Engineer: Which surface of the target does the binder cover?

Analyst: A mostly helical patch on an integrase from Pseudomonadota, possibly a single domain of it. Aromatic and aliphatic side chains lie there alongside an arginine, histidines and a few loop residues.

Engineer: Here is the target: MVLNEVFGLLKSIGAVRSESEFSKDWLGRSECYLRSLRFVGTEPSISTIAVCASKLQHYGKRMCATHEHEYLGKRFLSLAEQCHAYINSTAEQTWMASL

And the starting nanobody: AVQLQASGGGFVQPGGSLRLSCAASGFIYSDDVMGWFRQAPGKEREFVSAIRLSNGDTYYADSVKGRFTISRDNSKNTVYLQMNSLRAEDTATYYCAAGVPFGIDREVFYAYWGQGTQVTVSS

Predicted complex (target, then binder):
């Protein structure tokens, strides 16, 4: 799941300290959001993925503008692209299923 | 480009107070943080305090909670660190920095740095 990869990066660089912090502060959901998804066996909402992609894009572009953070900025932008691919794939499955 | 100018360092006895100032020139995003790091001789640079410019939320390292107070002026161009009840272990070069509003205690997320100001606490 793309959100696990985003969490992994953010934790490795110290942007978040825990999955609860990632859910609450980065995703804007309850601190148990990712745990609840795993327990129920459901996928994250498209709106949650879109917020994540938007944040990755915003901060990724800003970091790419500085020489010192260009590598990290590219990692953020790459993960934003994966979030957008997930959104598009999920939307295609939805409308193609109604054919 | 953003430039940060730190001032207000000096010599003080244990238990004394100092107030550091950091003035920013140039553009800073309204959702950014400004804050302070410090480095004692032979030690790694460590987080001291930060303030989020958008809403005034404050953050402190455990070692300074209750003794240091960070604030900002109404223009959001200048931040202050009021340091009370100073101890010998607070002796360090203090650096002002500005960065993104996540990982607030991680220096990697601060893109702009001022030159340091020396704080020396000695009897």
């Amino acid at each position: 799941m793309v959100l696990n990869e985003v969490f992994g990066l953010l934790k490795s660089i110290g942007a978040v300290r825990s999955e609860s912090e990632f859910s609450k502060d980065w995703l804007g959901r309850s601190e148990c959001y990712l745990r609840s998804l795993r327990f129920v066996g459901t996928e994250p909402s498209i709106s949650t993925i879109a917020v994540c992609a938007s944040k990755l894009q915003h901060y990724g572009k800003r970091m790419c503008a500085t020489h010192e953070h260009e590598y990290l900025g590219k990692r953020f932008l790459s993960l934003a692209e994966q979030c957008h691919a997930y959104i598009n794939s999920t939307a295609e499955q939805t409308w193609m299923a109604s054919l | 480009a953003v430039q940060l100018q730190a001032s207000g360092g000096g010599f003080v006895q244990p238990g004394g107070s100092l107030r550091l100032s950091c003035a920013a020139s140039g553009f800073i995003y309204s959702d950014d943080v400004m804050g302070w790091f410090r480095q004692a001789p032979g030690k790694e640079r460590e987080f001291v305090s930060a303030i989020r410019l958008s809403n005034g939320d404050t953050y402190y390292a455990d070692s300074v909670k209750g003794r240091f107070t960070i604030s900002r002026d109404n223009s959001k161009n200048t931040v202050y660190l009021q340091m009370n009840s100073l101890r010998a272990e607070d002796t360090a070069t203090y650096y002002c920095a500005a960065g993104v509003p996540f990982g607030i205690d991680r220096e990697v997320f601060y893109a702009y740095w001022g030159q340091g100001t020396q704080v020396t606490v000695s009897s």

How should I read the comparisons?

Analyst: Every structure and binding outcome here is computed, and none is measured. Each variant is built on the baseline, the best design so far, and compared with it. Mutations are always in the binder, and numbering runs sequentially along each chain, without an antibody scheme.

Engineer: What does D31A+F102D+A111G do?

Analyst: Predicted binding is weaker. In the baseline, F102 in CDR3 rests against target A15, W26, Y59 and F76, while D31 in CDR1 hydrogen-bonds to target Y59 and forms a salt bridge with R62. Binder A111 only grazes target H69. The variant has no reliable placement. Putting a charge among aromatic rings is plausibly costly, but the three effects can't be separated.

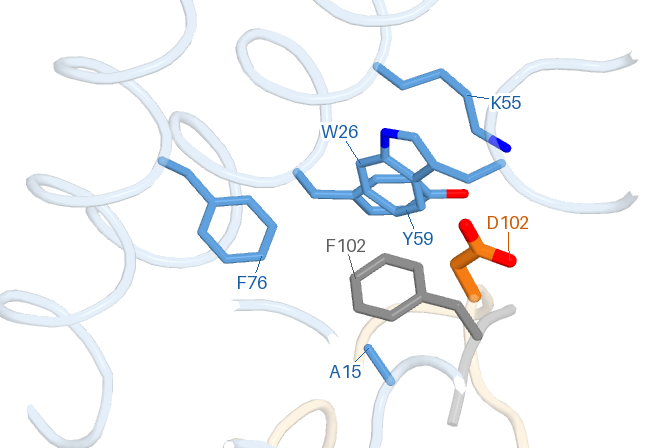
F102D near target A15, W26, Y59 and F76, with the old side chain gray, the new one orange and target residues blue. In every panel, a dashed line is a polar contact in that particular model; the text counts only contacts that most of the models share.

Engineer: And F102K alone?

Analyst: It underperforms in silico, and its binding position is uncertain. Lysine replaces a flat, nonpolar ring with a flexible, charged chain, which probably suits the target's W26, Y59 and F76 poorly.

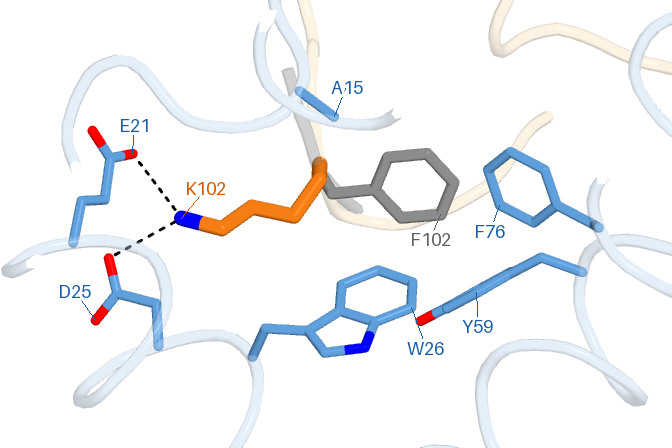
F102K beside target A15, W26, Y59 and F76.

Engineer: How about Y29N+D32E+F102Y?

Analyst: Computed binding goes down. Binder Y29 normally leans on target R62, and binder D32 pairs with that arginine's charge. The mutations remove a ring, lengthen the acid and add a hydroxyl at 102. Without a dependable complex, any of them could be responsible.

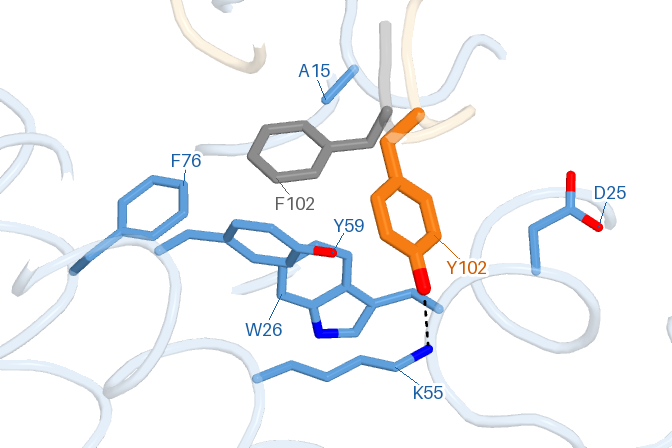
F102Y among target A15, W26, Y59 and F76.

Engineer: What happens with R106N+F109L+Y110R?

Analyst: This variant underperforms in silico. In the baseline's CDR3, R106 lies against target G14, F109 covers target I13, G14 and A15, and Y110 brushes target H69. Losing two aromatic rings may reduce that coverage, though the new contacts are unresolved.

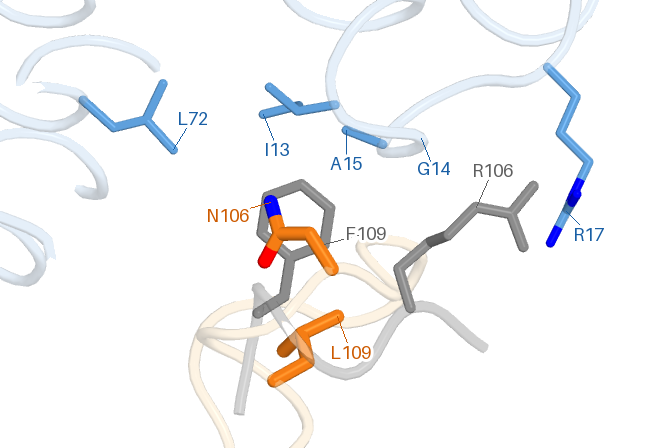
F109L and R106N near target I13, G14 and A15.

Engineer: And V100P+F102S+A111Y?

Analyst: Predicted binding is weaker, with no trustworthy arrangement. Binder V100 and F102 both meet target Y59 in the baseline. Proline constrains the backbone, serine removes the ring and tyrosine adds bulk near target H69, so there are several possible causes.

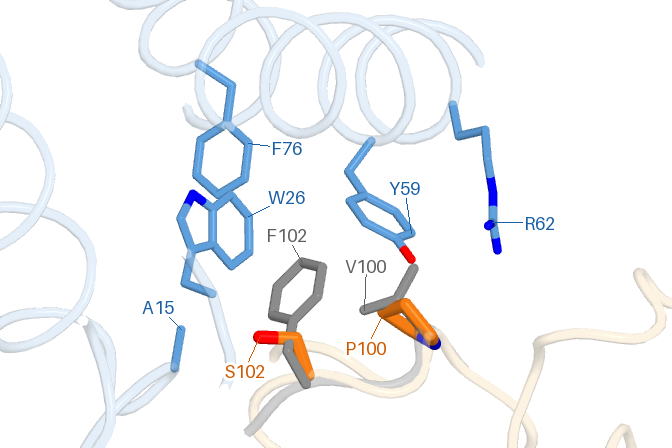
F102S and V100P, overlaid on the baseline's pose, with target W26, Y59 and F76.

Engineer: What about V100A?

Analyst: Computed binding goes down. Valine touches target Y59, and alanine may be too short to do so, although the variant can't be placed well enough to tell.

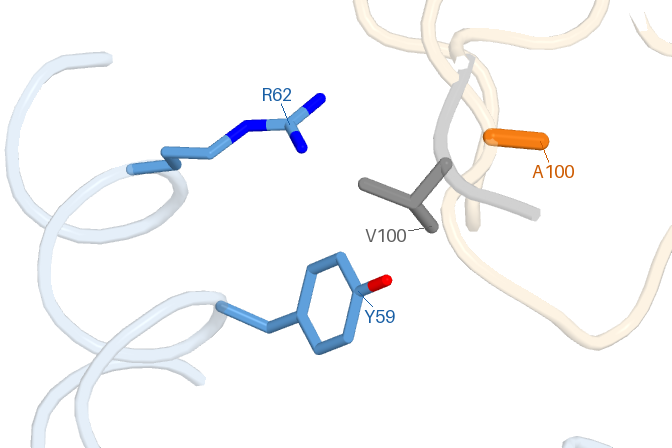
V100A, overlaid on the baseline's pose, beside target Y59 and R62.

Engineer: How does G103M fare?

Analyst: It underperforms in silico. Binder G103 makes a backbone-to-backbone hydrogen bond with target A15, and no clear binding mode emerges with methionine. Having no side chain, glycine may permit a close approach or a turn that methionine resists.

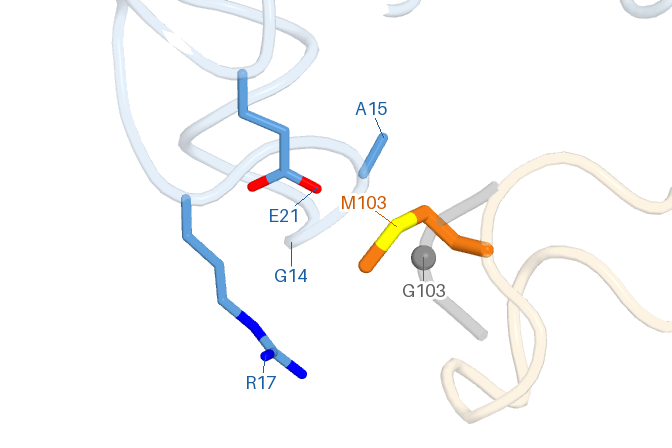
G103M near target G14, A15 and R17.

Engineer: What comes of D31V+F102W+V108H?

Analyst: Weaker predicted binding, and an uncertain complex. Valine can't reproduce binder D31's polar bonds to target Y59 and R62, and tryptophan may be too large for binder F102's place. Binder V108 bonds to target H69 through its backbone, which histidine could in principle keep. No single cause is isolated.

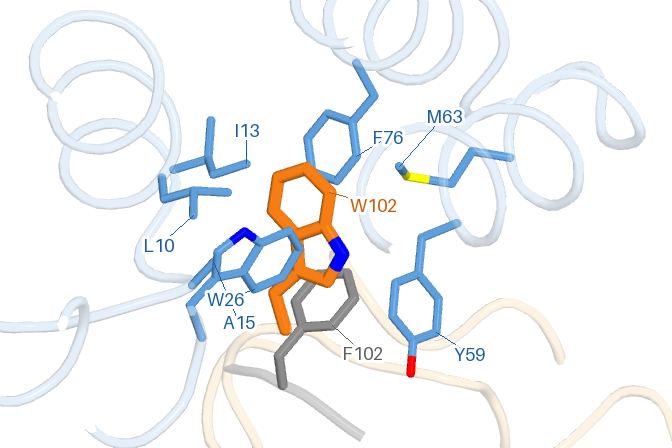
F102W, overlaid on the baseline's pose, among target A15, W26, Y59 and F76.

Engineer: And Y110S?

Analyst: Computed binding goes down, and the binder has no convincing placement. Its Y110 only skims target H69, so the contacts don't explain this result.

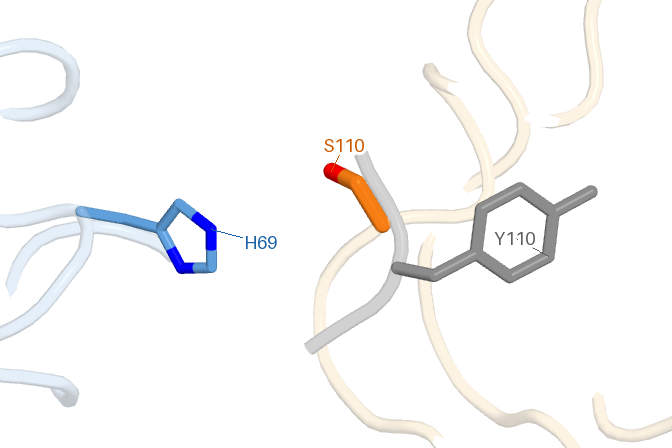
Y110S beside target H69.

Engineer: What does V100L do?

Analyst: Predicted binding is stronger. Leucine keeps valine's contact with target Y59 and also reaches M63. Since alanine fares worse here, nonpolar reach seems to matter. V100L joins the baseline.

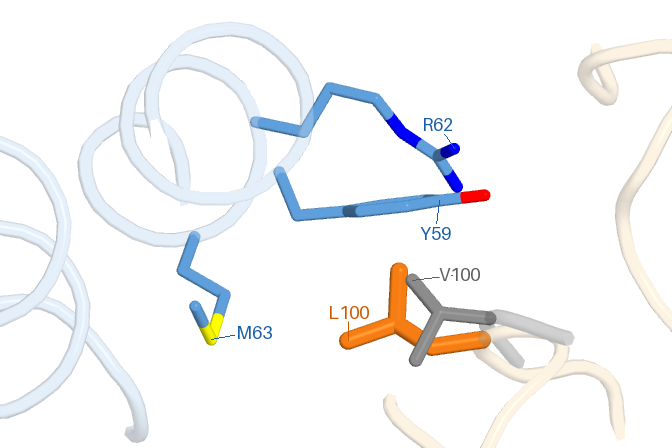
V100L with target Y59, R62 and M63.

Engineer: How about F109V?

Analyst: Computed binding goes down sharply. Phenylalanine spreads across target I13, G14 and A15, where the small residues can let a ring approach the backbone. Valine probably can't span that stretch, though its own contacts are undetermined.

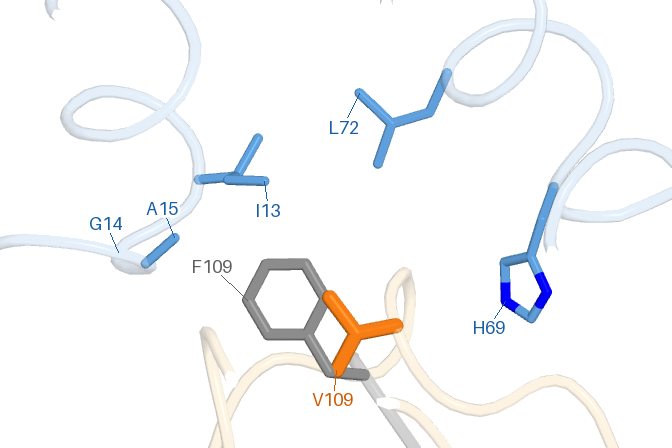
F109V near target I13, G14 and A15.

Engineer: And R52E+G56D+V108L?

Analyst: It outperforms the baseline in silico. Binder L108 retains the backbone hydrogen bond to target H69 and adds nonpolar contact with L72. Positions 52 and 56, in CDR2, make no lasting target contact before or after. The added packing is a plausible reason, but the more negative charge could also contribute. All three mutations carry forward.

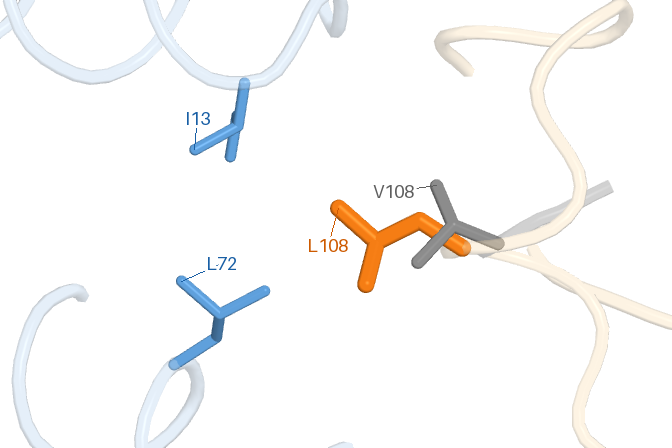
V108L beside target I13 and L72.

Engineer: What happens with D32K+L108R+Y112F?

Analyst: Predicted binding is much weaker, with no credible complex. Lysine puts a positive charge where binder D32 pairs with target R62, and arginine puts another where binder L108 meets target L72. Both look unfavorable. Binder Y112 has only marginal contact with target T66, but its share is unknown.

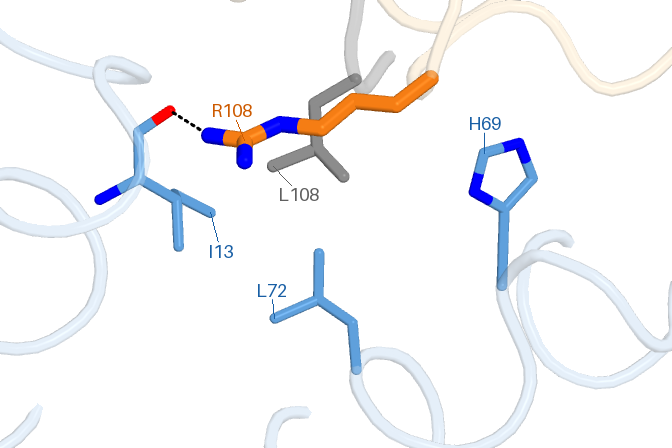
L108R near target I13, H69 and L72.

Engineer: What about D31I+F102Y+Y110K?

Analyst: It underperforms badly in silico. Isoleucine removes the acid that engages target Y59 and R62, tyrosine brings a hydroxyl to the target's aromatic cluster, and lysine replaces a ring at the fringe of target E68 and H69. The resulting geometry is unclear, as is each mutation's part.

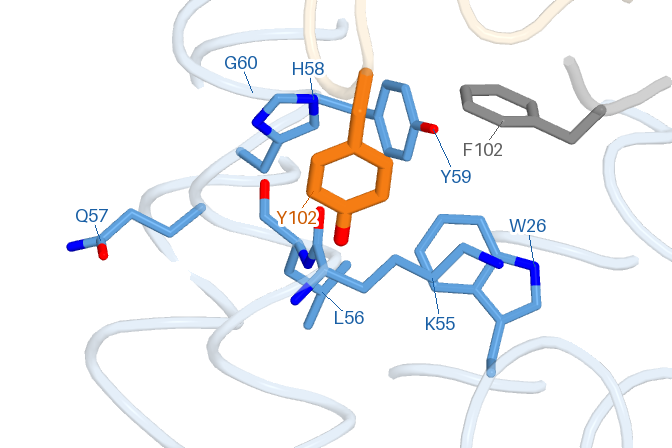
F102Y, overlaid on the baseline's pose, with target W26, H58 and Y59.

Engineer: And F109R?

Analyst: Computed binding goes down steeply, leaving no reliable fit. The baseline's ring sits on target I13 and A15. Arginine is long but charged, and valine is nonpolar but small, so together they suggest a need for a broad hydrophobic face.

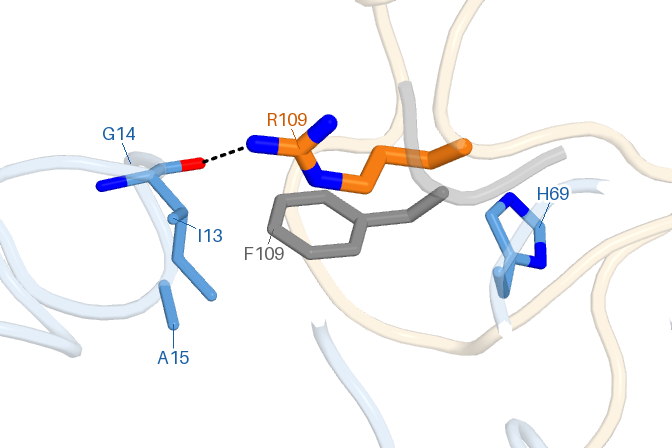
F109R beside target I13, G14, A15 and H69.

Engineer: How does G103L fare?

Analyst: Predicted binding is weaker. In this baseline, glycine only lightly contacts target G14 and A15, whereas leucine presses on I13 and G14. Elsewhere, binder Y29 gains target H58, and binder F109 trades target A15 for H69 and L72. Binder R106 loses its hydrogen bond to the target's I13 backbone, and binder L108 leaves target L72. As with methionine, bulk here seems to disturb how the loop sits.

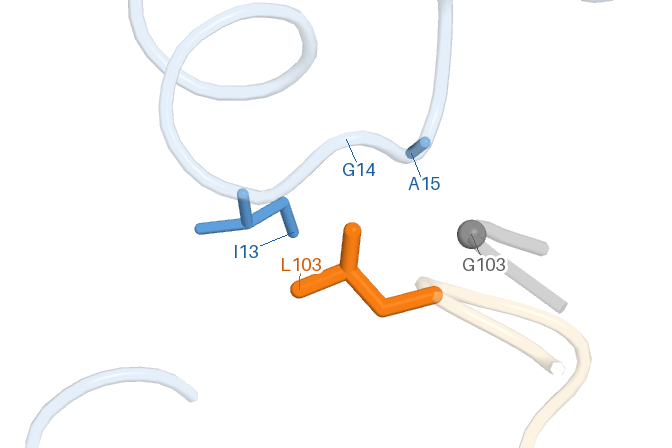
G103L with target I13, G14 and A15.

Engineer: What does A111L do?

Analyst: It outperforms the baseline in silico by a wide margin. Alanine hardly reaches target E68 and H69, while leucine settles against R62 and H69, probably filling space between them. Binder Y29 also picks up target H58. Binder D31 loses its salt bridge to target R62, apparently an affordable trade. A111L is kept.

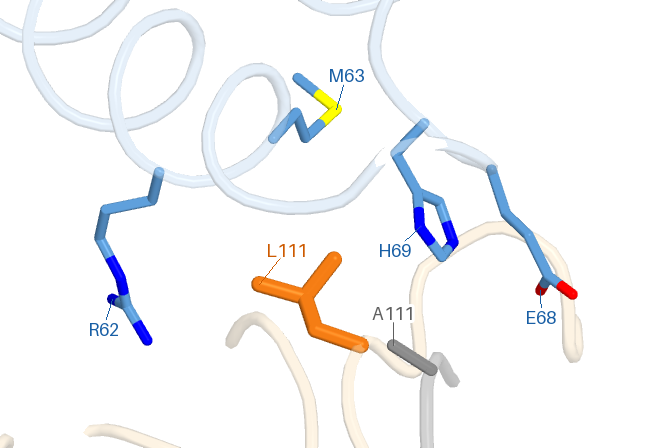
A111L among target R62, M63, E68 and H69.

Engineer: And L111P?

Analyst: Predicted binding is far weaker. Proline contacts target T66 in place of R62 and H69, and the return of binder D31's salt bridge doesn't compensate. Shorter reach and a restricted backbone may both matter.

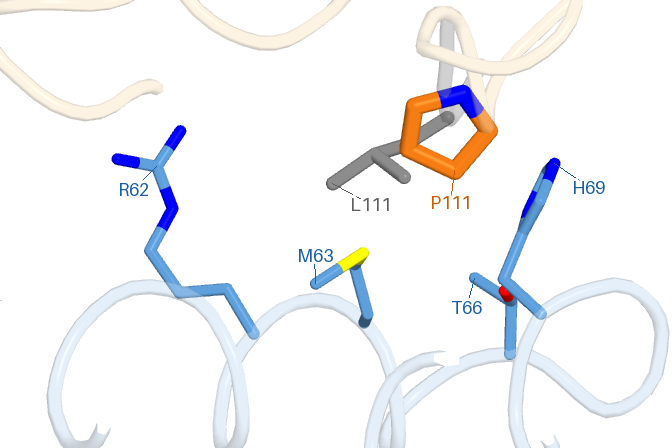
L111P near target R62, T66 and H69.

Engineer: What about D56G?

Analyst: Computed binding is essentially unchanged. Neither residue holds a steady target contact, which suggests G56D contributes little to the earlier triple mutation. The baseline keeps D56.

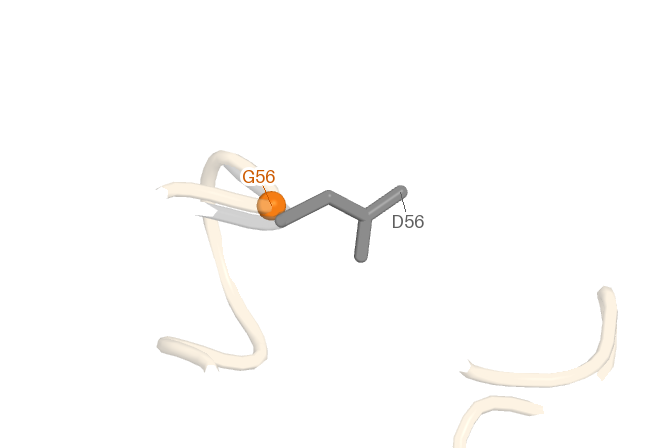
D56G, with no target residue close enough to draw.

Engineer: Which design ranks best overall?

Analyst: The one carrying R52E+G56D+V100L+V108L+A111L. Its predicted binding is much stronger than the starting design's, and its interface is modelled with confidence.

Its sequence is: AVQLQASGGGFVQPGGSLRLSCAASGFIYSDDVMGWFRQAPGKEREFVSAIELSNDDTYYADSVKGRFTISRDNSKNTVYLQMNSLRAEDTATYYCAAGLPFGIDRELFYLYWGQGTQVTVSS

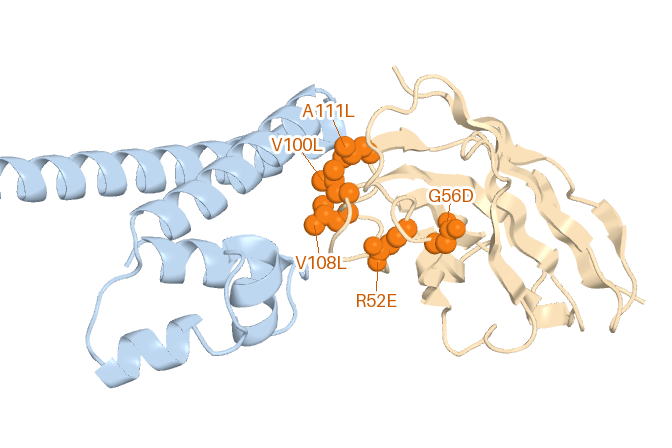
The whole final complex, with the target pale blue, the binder pale orange and side chains that differ from the start as orange spheres.

Engineer: So what does this target want from a binder?

Analyst: The predictions favor a largely hydrophobic CDR3. That means phenylalanine at 102 against target A15, W26 and Y59, and another at 109 across target I13, G14 and A15. They favor leucine at 100, reaching target Y59 and M63, and especially at 111, against target R62 and H69. Binder L108 fits the pattern at target L72, though its benefit is never isolated.

Around that core, binder P101 meets target Y59, binder Y29 rests on target H58 and R62, binder D32 pairs with R62, and binder R106 bonds to the target's I13 backbone. The predictions also favor keeping binder G103 and Y110, despite their sparse contacts. They disfavor a positive charge at binder 102 or 109, smaller side chains at 100 or 109, bulk at 103 and proline at 111.